# Binding the helix and strand edge of glutaredoxin 4

The binder covered a surface of bacterial glutaredoxin 4 where a helix, rich in small side chains, lay beside a hydrophobic stretch of β-sheet with acidic residues along its rim. The starting design, a 94-residue minibinder, laid its own helix across this patch and paired a strand with the edge of the target's sheet.

Target sequence: MSTTIEKIQRQIAENPILLYMKGSPKLPSCGFSAQAVQALAACGERFAYVDILQNPDIRAELPKYANWPTFPQLWVDGELVGGL

Starting binder: MIEEELRARDGRRVRVRVDARLVRDERGRPVVEGAIERADDESSPRLSFRFLADPERGRRQRRLLAYLFARLLGDVDAPLLLRLLDRVARELLR

Here is the predicted structure of the unmutated complex.
Amino acid sequence: MSTTIEKIQRQIAENPILLYMKGSPKLPSCGFSAQAVQALAACGERFAYVDILQNPDIRAELPKYANWPTFPQLWVDGELVGGL
Amino acid sequence: MIEEELRARDGRRVRVRVDARLVRDERGRPVVEGAIERADDESSPRLSFRFLADPERGRRQRRLLAYLFARLLGDVDAPLLLRLLDRVARELLR
């Protein structure tokens, strides 16, 4: 049985660099998300993203799972490494 | 707590303040966690971080953090910020 937590766990396990953001890399919806996209591009790293505005289940559950209340959230190798 | 002078990409001097500590994660691995902010700008955001302290295992984490935080702190030179994060980890592991 799939849950939002299982979905989040799968996302962070399958994607070495994963950005949970508001909007998409082409159309970020906040300045912090835009800055995160630009930073990852500057590193030359491929990354996956989840637009939490299009995924309200994840927007609601990820802060509790991560024990971190804000977006964007940058996850690297299965760990939340930074945020506001 | 460390205060350090970095450079922006345009050459301006930027002072930052870093608070960090060594902790252990659920698996017993050493982790550096802390925060960084501008010491010369009262309106600067305070940015939180967490990365594996191990030089090799945490290298990608520190690199990605350095580039993210460099932009958020006012277009700081990311390689210099990375060297600061590397030094913080080394100091805490002593």
């Amino acid at each position: 049985m799939s849950t939002t937590i299982e979905k989040i766990q799968r996302q962070i396990a399958e994607n070495p660099i994963l950005l949970y953001m508001k909007g998409s890399p082409k159309l970020p919806s906040c300045g912090f998300s835009a800055q995160a996209v630009q930073a990852l591009a500057a590193c030359g790293e491929r990354f996956a993203y989840v637009d939490i505005l299009q995924n309200p289940d994840i927007r609601a559950e990820l802060p509790k799972y991560a024990n971190w209340p804000t977006f964007p959230q940058l996850w690297v190798d299965g760990e939340l490494v930074g945020g506001l | 707590m460390i205060e350090e002078e970095l450079r922006a990409r345009d050459g301006r001097r930027v002072r930052v303040r870093v608070d960090a500590r060594l902790v252990r994660d659920e698996r017993g691995r050493p982790v550096v966690e802390g925060a960084i902010e501008r010491a010369d700008d009262e309106s600067s955001p305070r940015l939180s971080f967490r990365f594996l302290a191990d030089p090799e295992r945490g290298r990608r984490q520190r690199r990605l953090l350095a580039y993210l935080f460099a932009r958020l702190l006012g277009d700081v030179d990311a390689p210099l910020l990375l060297r600061l994060l590397d030094r913080v980890a080394r100091e805490l592991l002593r």

Every structure and binding outcome here came from computation rather than experiment. Each mutant was made from the best binder so far, called the parent sequence.

## The binder helix near target Cys43

R63K: predicted binding held steady versus the parent sequence. Lysine lost arginine's hydrogen bond to the backbone of target Cys43, but still lay against that residue and formed a salt bridge with target Glu45. The hydrogen bond appeared dispensable, and the parent stayed unchanged.

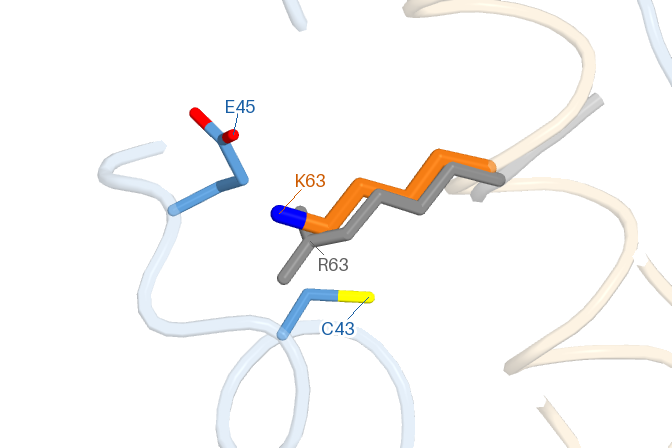
R63K beside target Cys43 and Glu45, with the old side chain gray, the new one orange and target residues blue. Only one of the repeated predictions is pictured each time, with dashes for its possible hydrogen bonds; the discussion ignores those that don't recur across predictions.

In terms of predicted binding, R60W with R63I was a large step backward. The two binder arginines had formed salt bridges with target Asp77 and Glu45, respectively. Putting hydrophobic groups at this acidic rim was a plausible cause, but the mutant could not be placed reliably on the target, so its contacts were unknown.

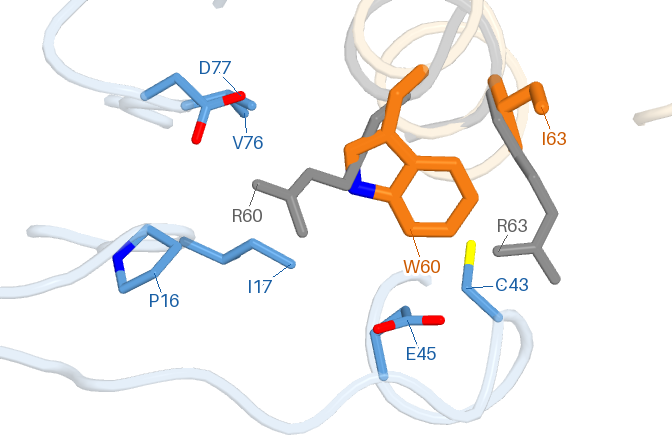
R60W and R63I near target Ile17, Cys43, Glu45 and Asp77.

The Y67W substitution left modelled affinity about the same and was not kept. Tryptophan rested on target Ala42 and Cys43 just as tyrosine had, so the larger ring apparently found nothing more to cover.

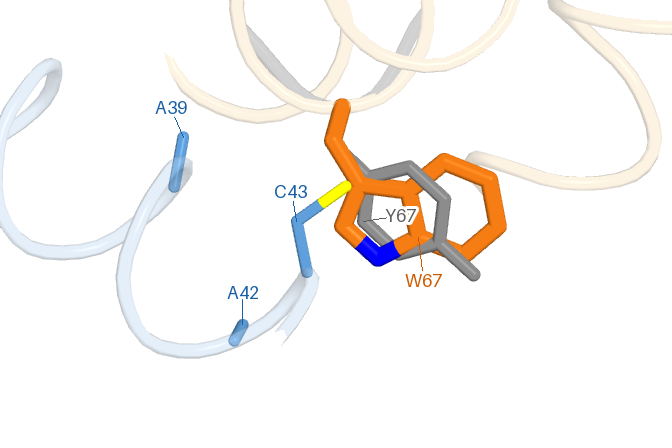
Y67W beside target Ala39, Ala42 and Cys43.

## The paired strand and the adjoining helix face

The predicted affinity of the S48D mutant, set against the parent sequence, came out even, and serine stayed. Both residues touched target Trp68 and made a main-chain hydrogen bond to target Gly83, a bond that needs no particular side chain.

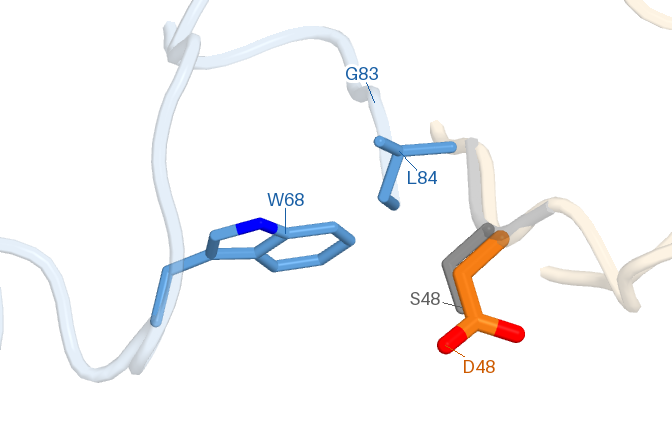
S48D beside target Trp68, Gly83 and Leu84.

With L47F, computed binding held level with the parent sequence. Phenylalanine kept leucine's contact with target Leu84 and also reached target Phe32, but the extra contact brought no evident benefit, and leucine was retained.

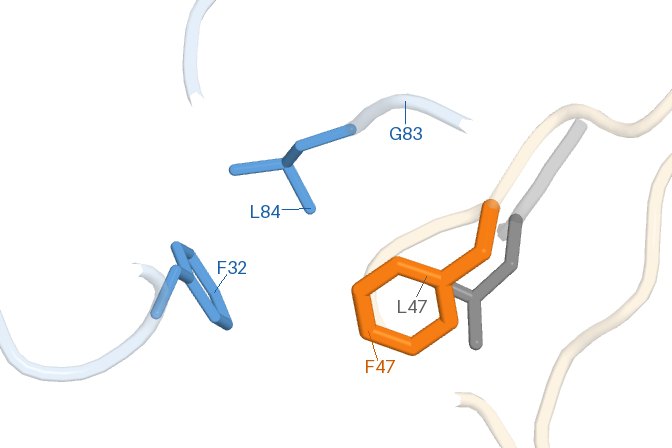
L47F near target Phe32, Gly83 and Leu84.

For expected binding, R50K with L64K was a major setback, and no dependable bound arrangement emerged. Binder Arg50 had paired with target Val81 through its backbone, which lysine could also do. Binder Leu64 had nestled among target Ile17, Cys43, Glu45 and Val76. Burying a charge there seemed the likelier problem, although neither substitution was tested alone.

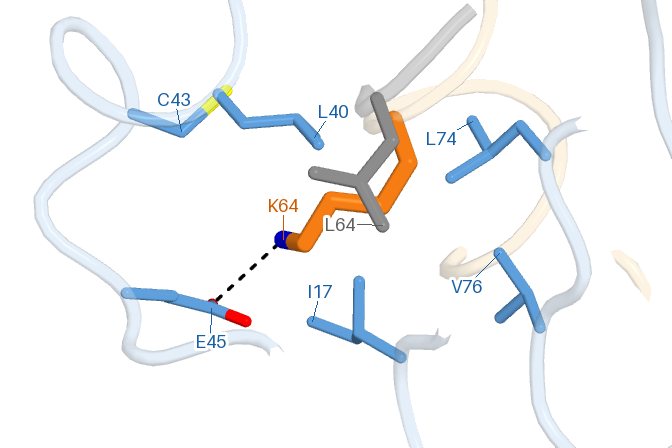
L64K among target Ile17, Cys43, Glu45 and Val76.

Together, S48F and R63Y greatly boosted predicted affinity, and this mutant became the parent sequence. Binder Phe48 preserved the backbone bond to target Gly83 and extended its packing from target Trp68 to Leu80 and Gly82, as suits a broad nonpolar ring. Binder Tyr63 still touched target Cys43 but gave up arginine's hydrogen bond and salt bridge.

Elsewhere, binder Pro45 reached target Phe32 and binder Arg60 reached target Ile17, while the binder helix lost touch with target Ala39 and Ala42. The new ring on the strand was an attractive explanation, but the gain belonged to the pair.

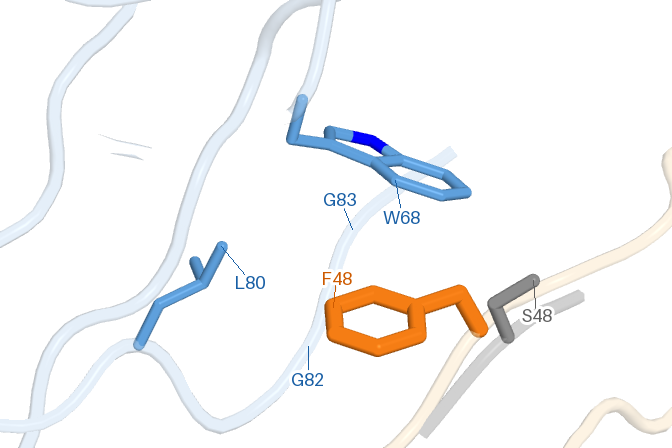
S48F beside target Trp68, Leu80, Gly82 and Gly83.

The modelled affinity of the R50V and Y63D mutant came out far behind that of the new parent sequence. Valine maintained the backbone bond to target Val81, whereas aspartate lost tyrosine's hold on target Cys43 and found no stable partner. Lost packing and a negative charge near the acidic rim may have hurt, though a cost from valine could not be excluded.

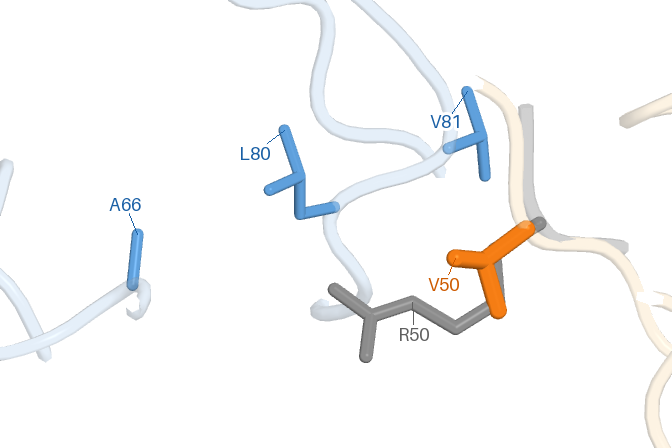
R50V near target Ala66, Leu80 and Val81.

## Side chains facing the target's helix and sheet

F69H with R71Y: predicted binding deteriorated sharply versus the parent sequence. Binder Phe69 had only grazed target Gly83, and histidine likewise brushed target Gly82 and Gly83. Tyrosine lay on target Gln38 and Ala39, without arginine's hydrogen bond to the former or its contact with target Gln35. Binder Phe48 also lost target Gly82, and binder Leu65 lost target Val81, suggesting a disturbance beyond the substituted sites.

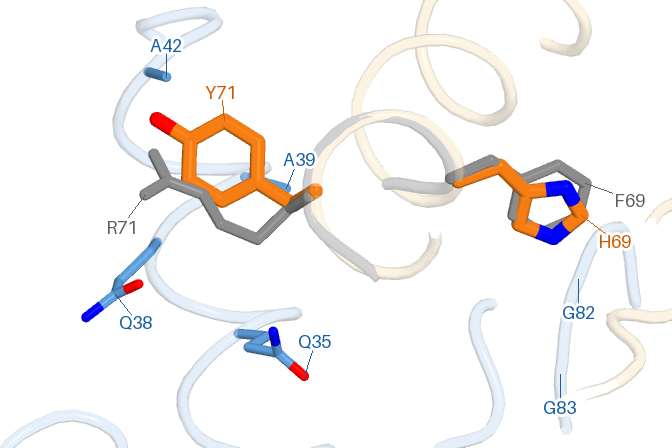
R71Y and F69H with target Gln35, Gln38, Ala39, Gly82 and Gly83.

In computed binding, L64D was a long step back from the parent sequence. Aspartate still touched target Glu45 and Val76, but lost target Ile17 and put its negative charge beside that of the glutamate. Binder Arg60 picked up target Val76, evidently too little to compensate. The site appeared to need a hydrophobic side chain, consistent with the earlier lysine mutant.

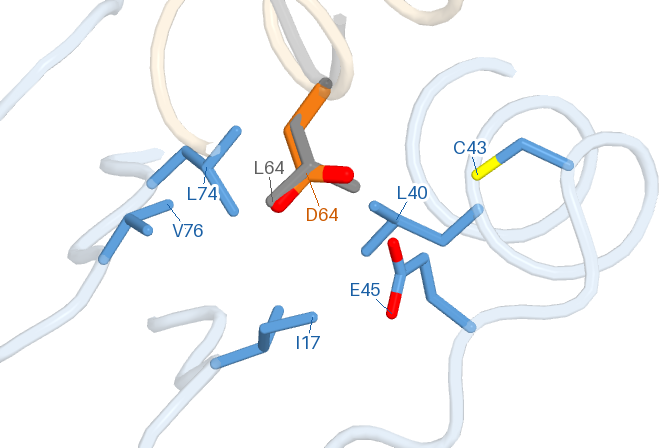
L64D among target Ile17, Glu45 and Val76.

The F48L substitution compromised predicted affinity. Leucine held on to target Trp68 and the backbone bond with target Gly83, but fell short of target Leu80 and Gly82. This single change supported the idea that the ring's reach mattered.

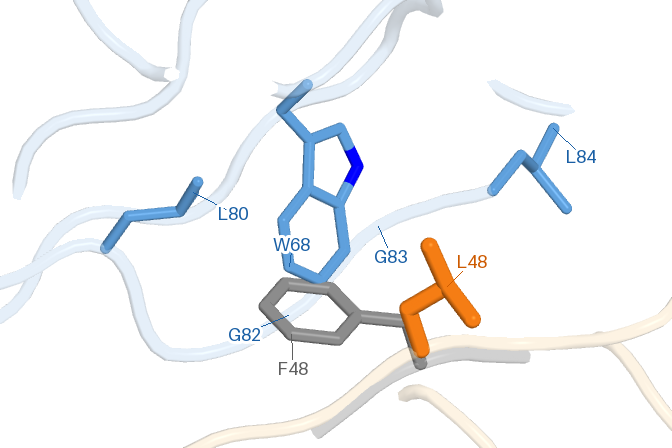
F48L beside target Trp68, Leu80, Gly82 and Gly83.

The expected affinity of R71Y alone came out ahead, and the mutant became the parent sequence. Tyrosine covered target Gln35, Gln38 and Ala39 as arginine had, and added target Ala42. The hydrogen bond to target Gln38 gave way to a backbone hydrogen bond with target Gln35. Binder Tyr67 regained target Ala42, while binder Leu72 lost target Gln35.

The small alanines probably offered a flat seat for the ring. Since the same parent had fared so poorly when F69H accompanied R71Y, histidine was implicated in that loss, though its faint target contacts did not explain why.

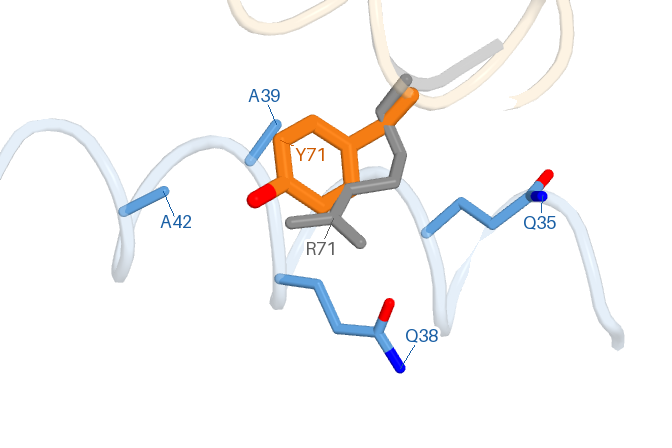
R71Y against target Gln35, Gln38, Ala39 and Ala42.

Y71F: modelled binding held steady versus the parent sequence. Phenylalanine reproduced all of tyrosine's contacts, including the backbone hydrogen bond with target Gln35, so the ring seemed to matter more than the hydroxyl. Tyrosine was carried forward.

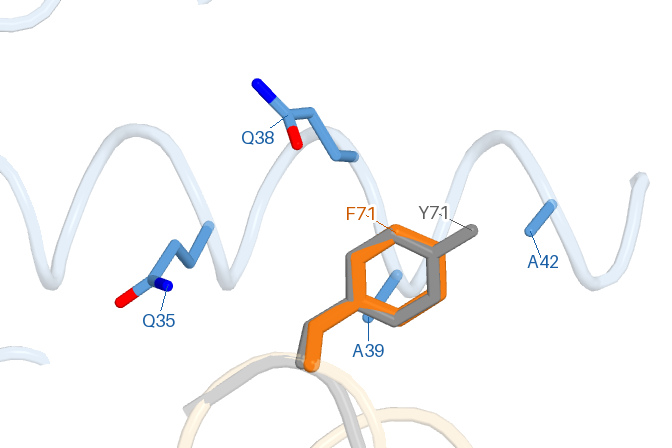
Y71F against target Gln35, Gln38, Ala39 and Ala42.

## The binder loop and the rim of the interface

In terms of predicted binding, P45S with R60E was a step backward. In the binder loop, serine kept proline's contact with target Phe32 but lost target Leu84. Binder Arg60 had rested on target Ile17 and formed salt bridges with target Glu45 and Asp77, whereas glutamate faced those acids with a like charge. Repulsion was a reasonable suspect, alongside a more flexible loop.

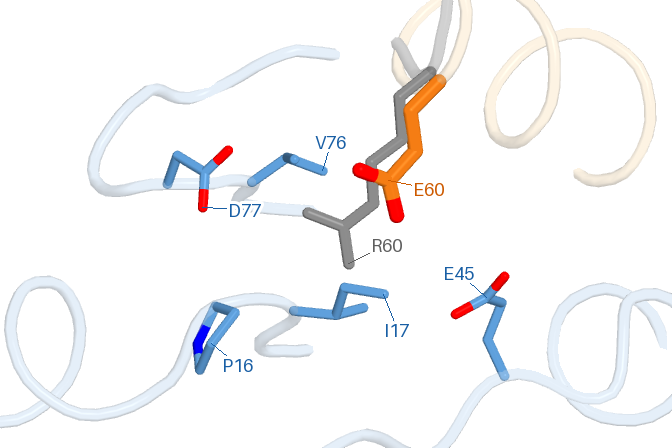
R60E near target Ile17, Glu45 and Asp77.

The R46M and L47E substitutions severely compromised computed affinity. Binder Arg46 had only skimmed target Leu84, and methionine made no lasting contact. Binder Leu47 had packed against that same leucine, which glutamate hardly reached, perhaps because a carboxylate suits a greasy neighbor poorly. Binder Pro45 also lost its contacts and binder Phe48 lost target Leu80. Binder Gln61 gained contacts with target Val76, but binder Asp25 approached the like-charged target Glu79.

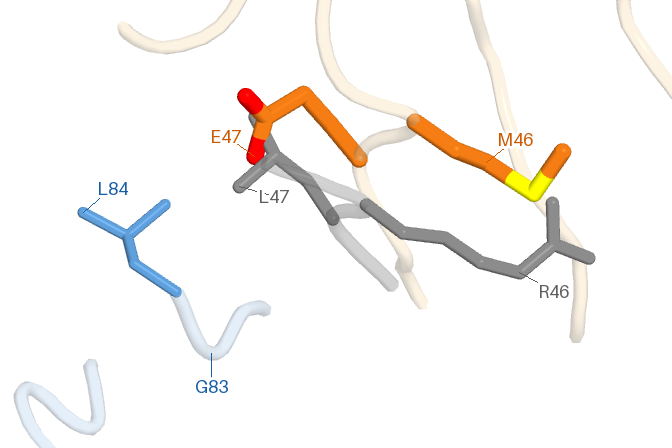
L47E and R46M near target Gly83 and Leu84.

Set against the parent sequence, the Y67R and Y71A mutant came out far behind in predicted affinity. Arginine stayed on target Cys43 and traded packing on target Ala42 for a hydrogen bond to its backbone. Alanine scarcely reached target Gln35 and Ala39. Binder Leu72 recovered target Gln35, but packing was lost at target Gly83 and Glu45. Stripping both rings from the target's helix probably left too much of it uncovered.

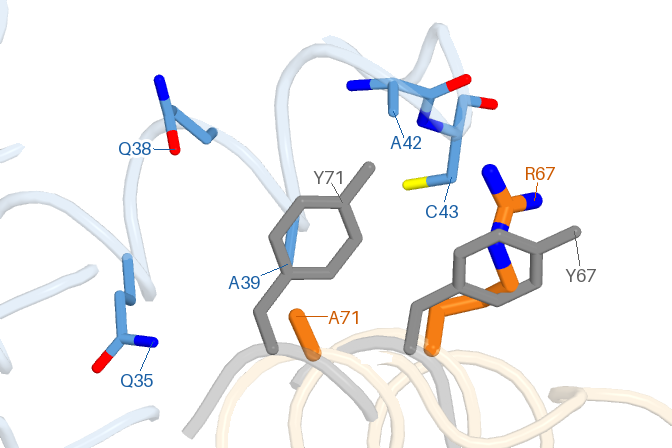
Y71A and Y67R along target Gln35, Gln38, Ala39, Ala42 and Cys43.

R60I with L72V: expected binding deteriorated greatly versus the parent sequence. Isoleucine lost arginine's salt bridges and its contact with target Ile17, merely brushing target Val76 and Asp77. Valine touched target Gln35 and Leu84 instead of target Phe32. Binder Phe48 also slipped off target Leu80 and Gly82, and binder Pro45 off target Leu84. Either the lost charge pairing or the shifted packing could have contributed.

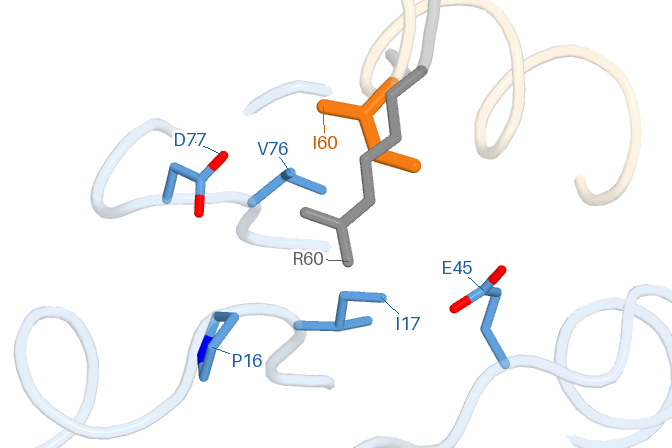
R60I near target Ile17, Glu45, Val76 and Asp77.

## The whole interface

The best design carried S48F, R63Y and R71Y. It was predicted to bind far better than the start, with a confidently modelled interface.

Final binder: MIEEELRARDGRRVRVRVDARLVRDERGRPVVEGAIERADDESSPRLFFRFLADPERGRRQRYLLAYLFAYLLGDVDAPLLLRLLDRVARELLR

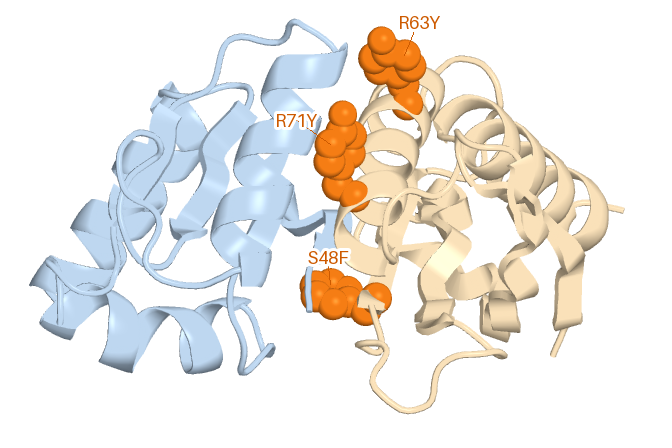
The final complex, with the target pale blue, the binder pale orange and side chains changed from the start as orange spheres.

The predictions favored a binder strand paired with target Val81 and Gly83, carrying an aromatic ring at binder position 48 to span target Trp68, Leu80 and Gly82. On the binder helix, they favored tyrosine or phenylalanine at 71, over the target's alanines, and hydrophobic leucine at 64, against target Ile17 and Val76.

Less directly, the double mutants supported keeping the binder's Arg60 beside the acidic rim, a nonpolar residue at 47 and an aromatic one at 67. Binder position 63 did not need its salt bridge when tyrosine came with Phe48. The changes to avoid were charge at binder position 64, a smaller side chain at 48 and histidine at 69, and probably also acids at 47, 60 or 63 and alanine at 71.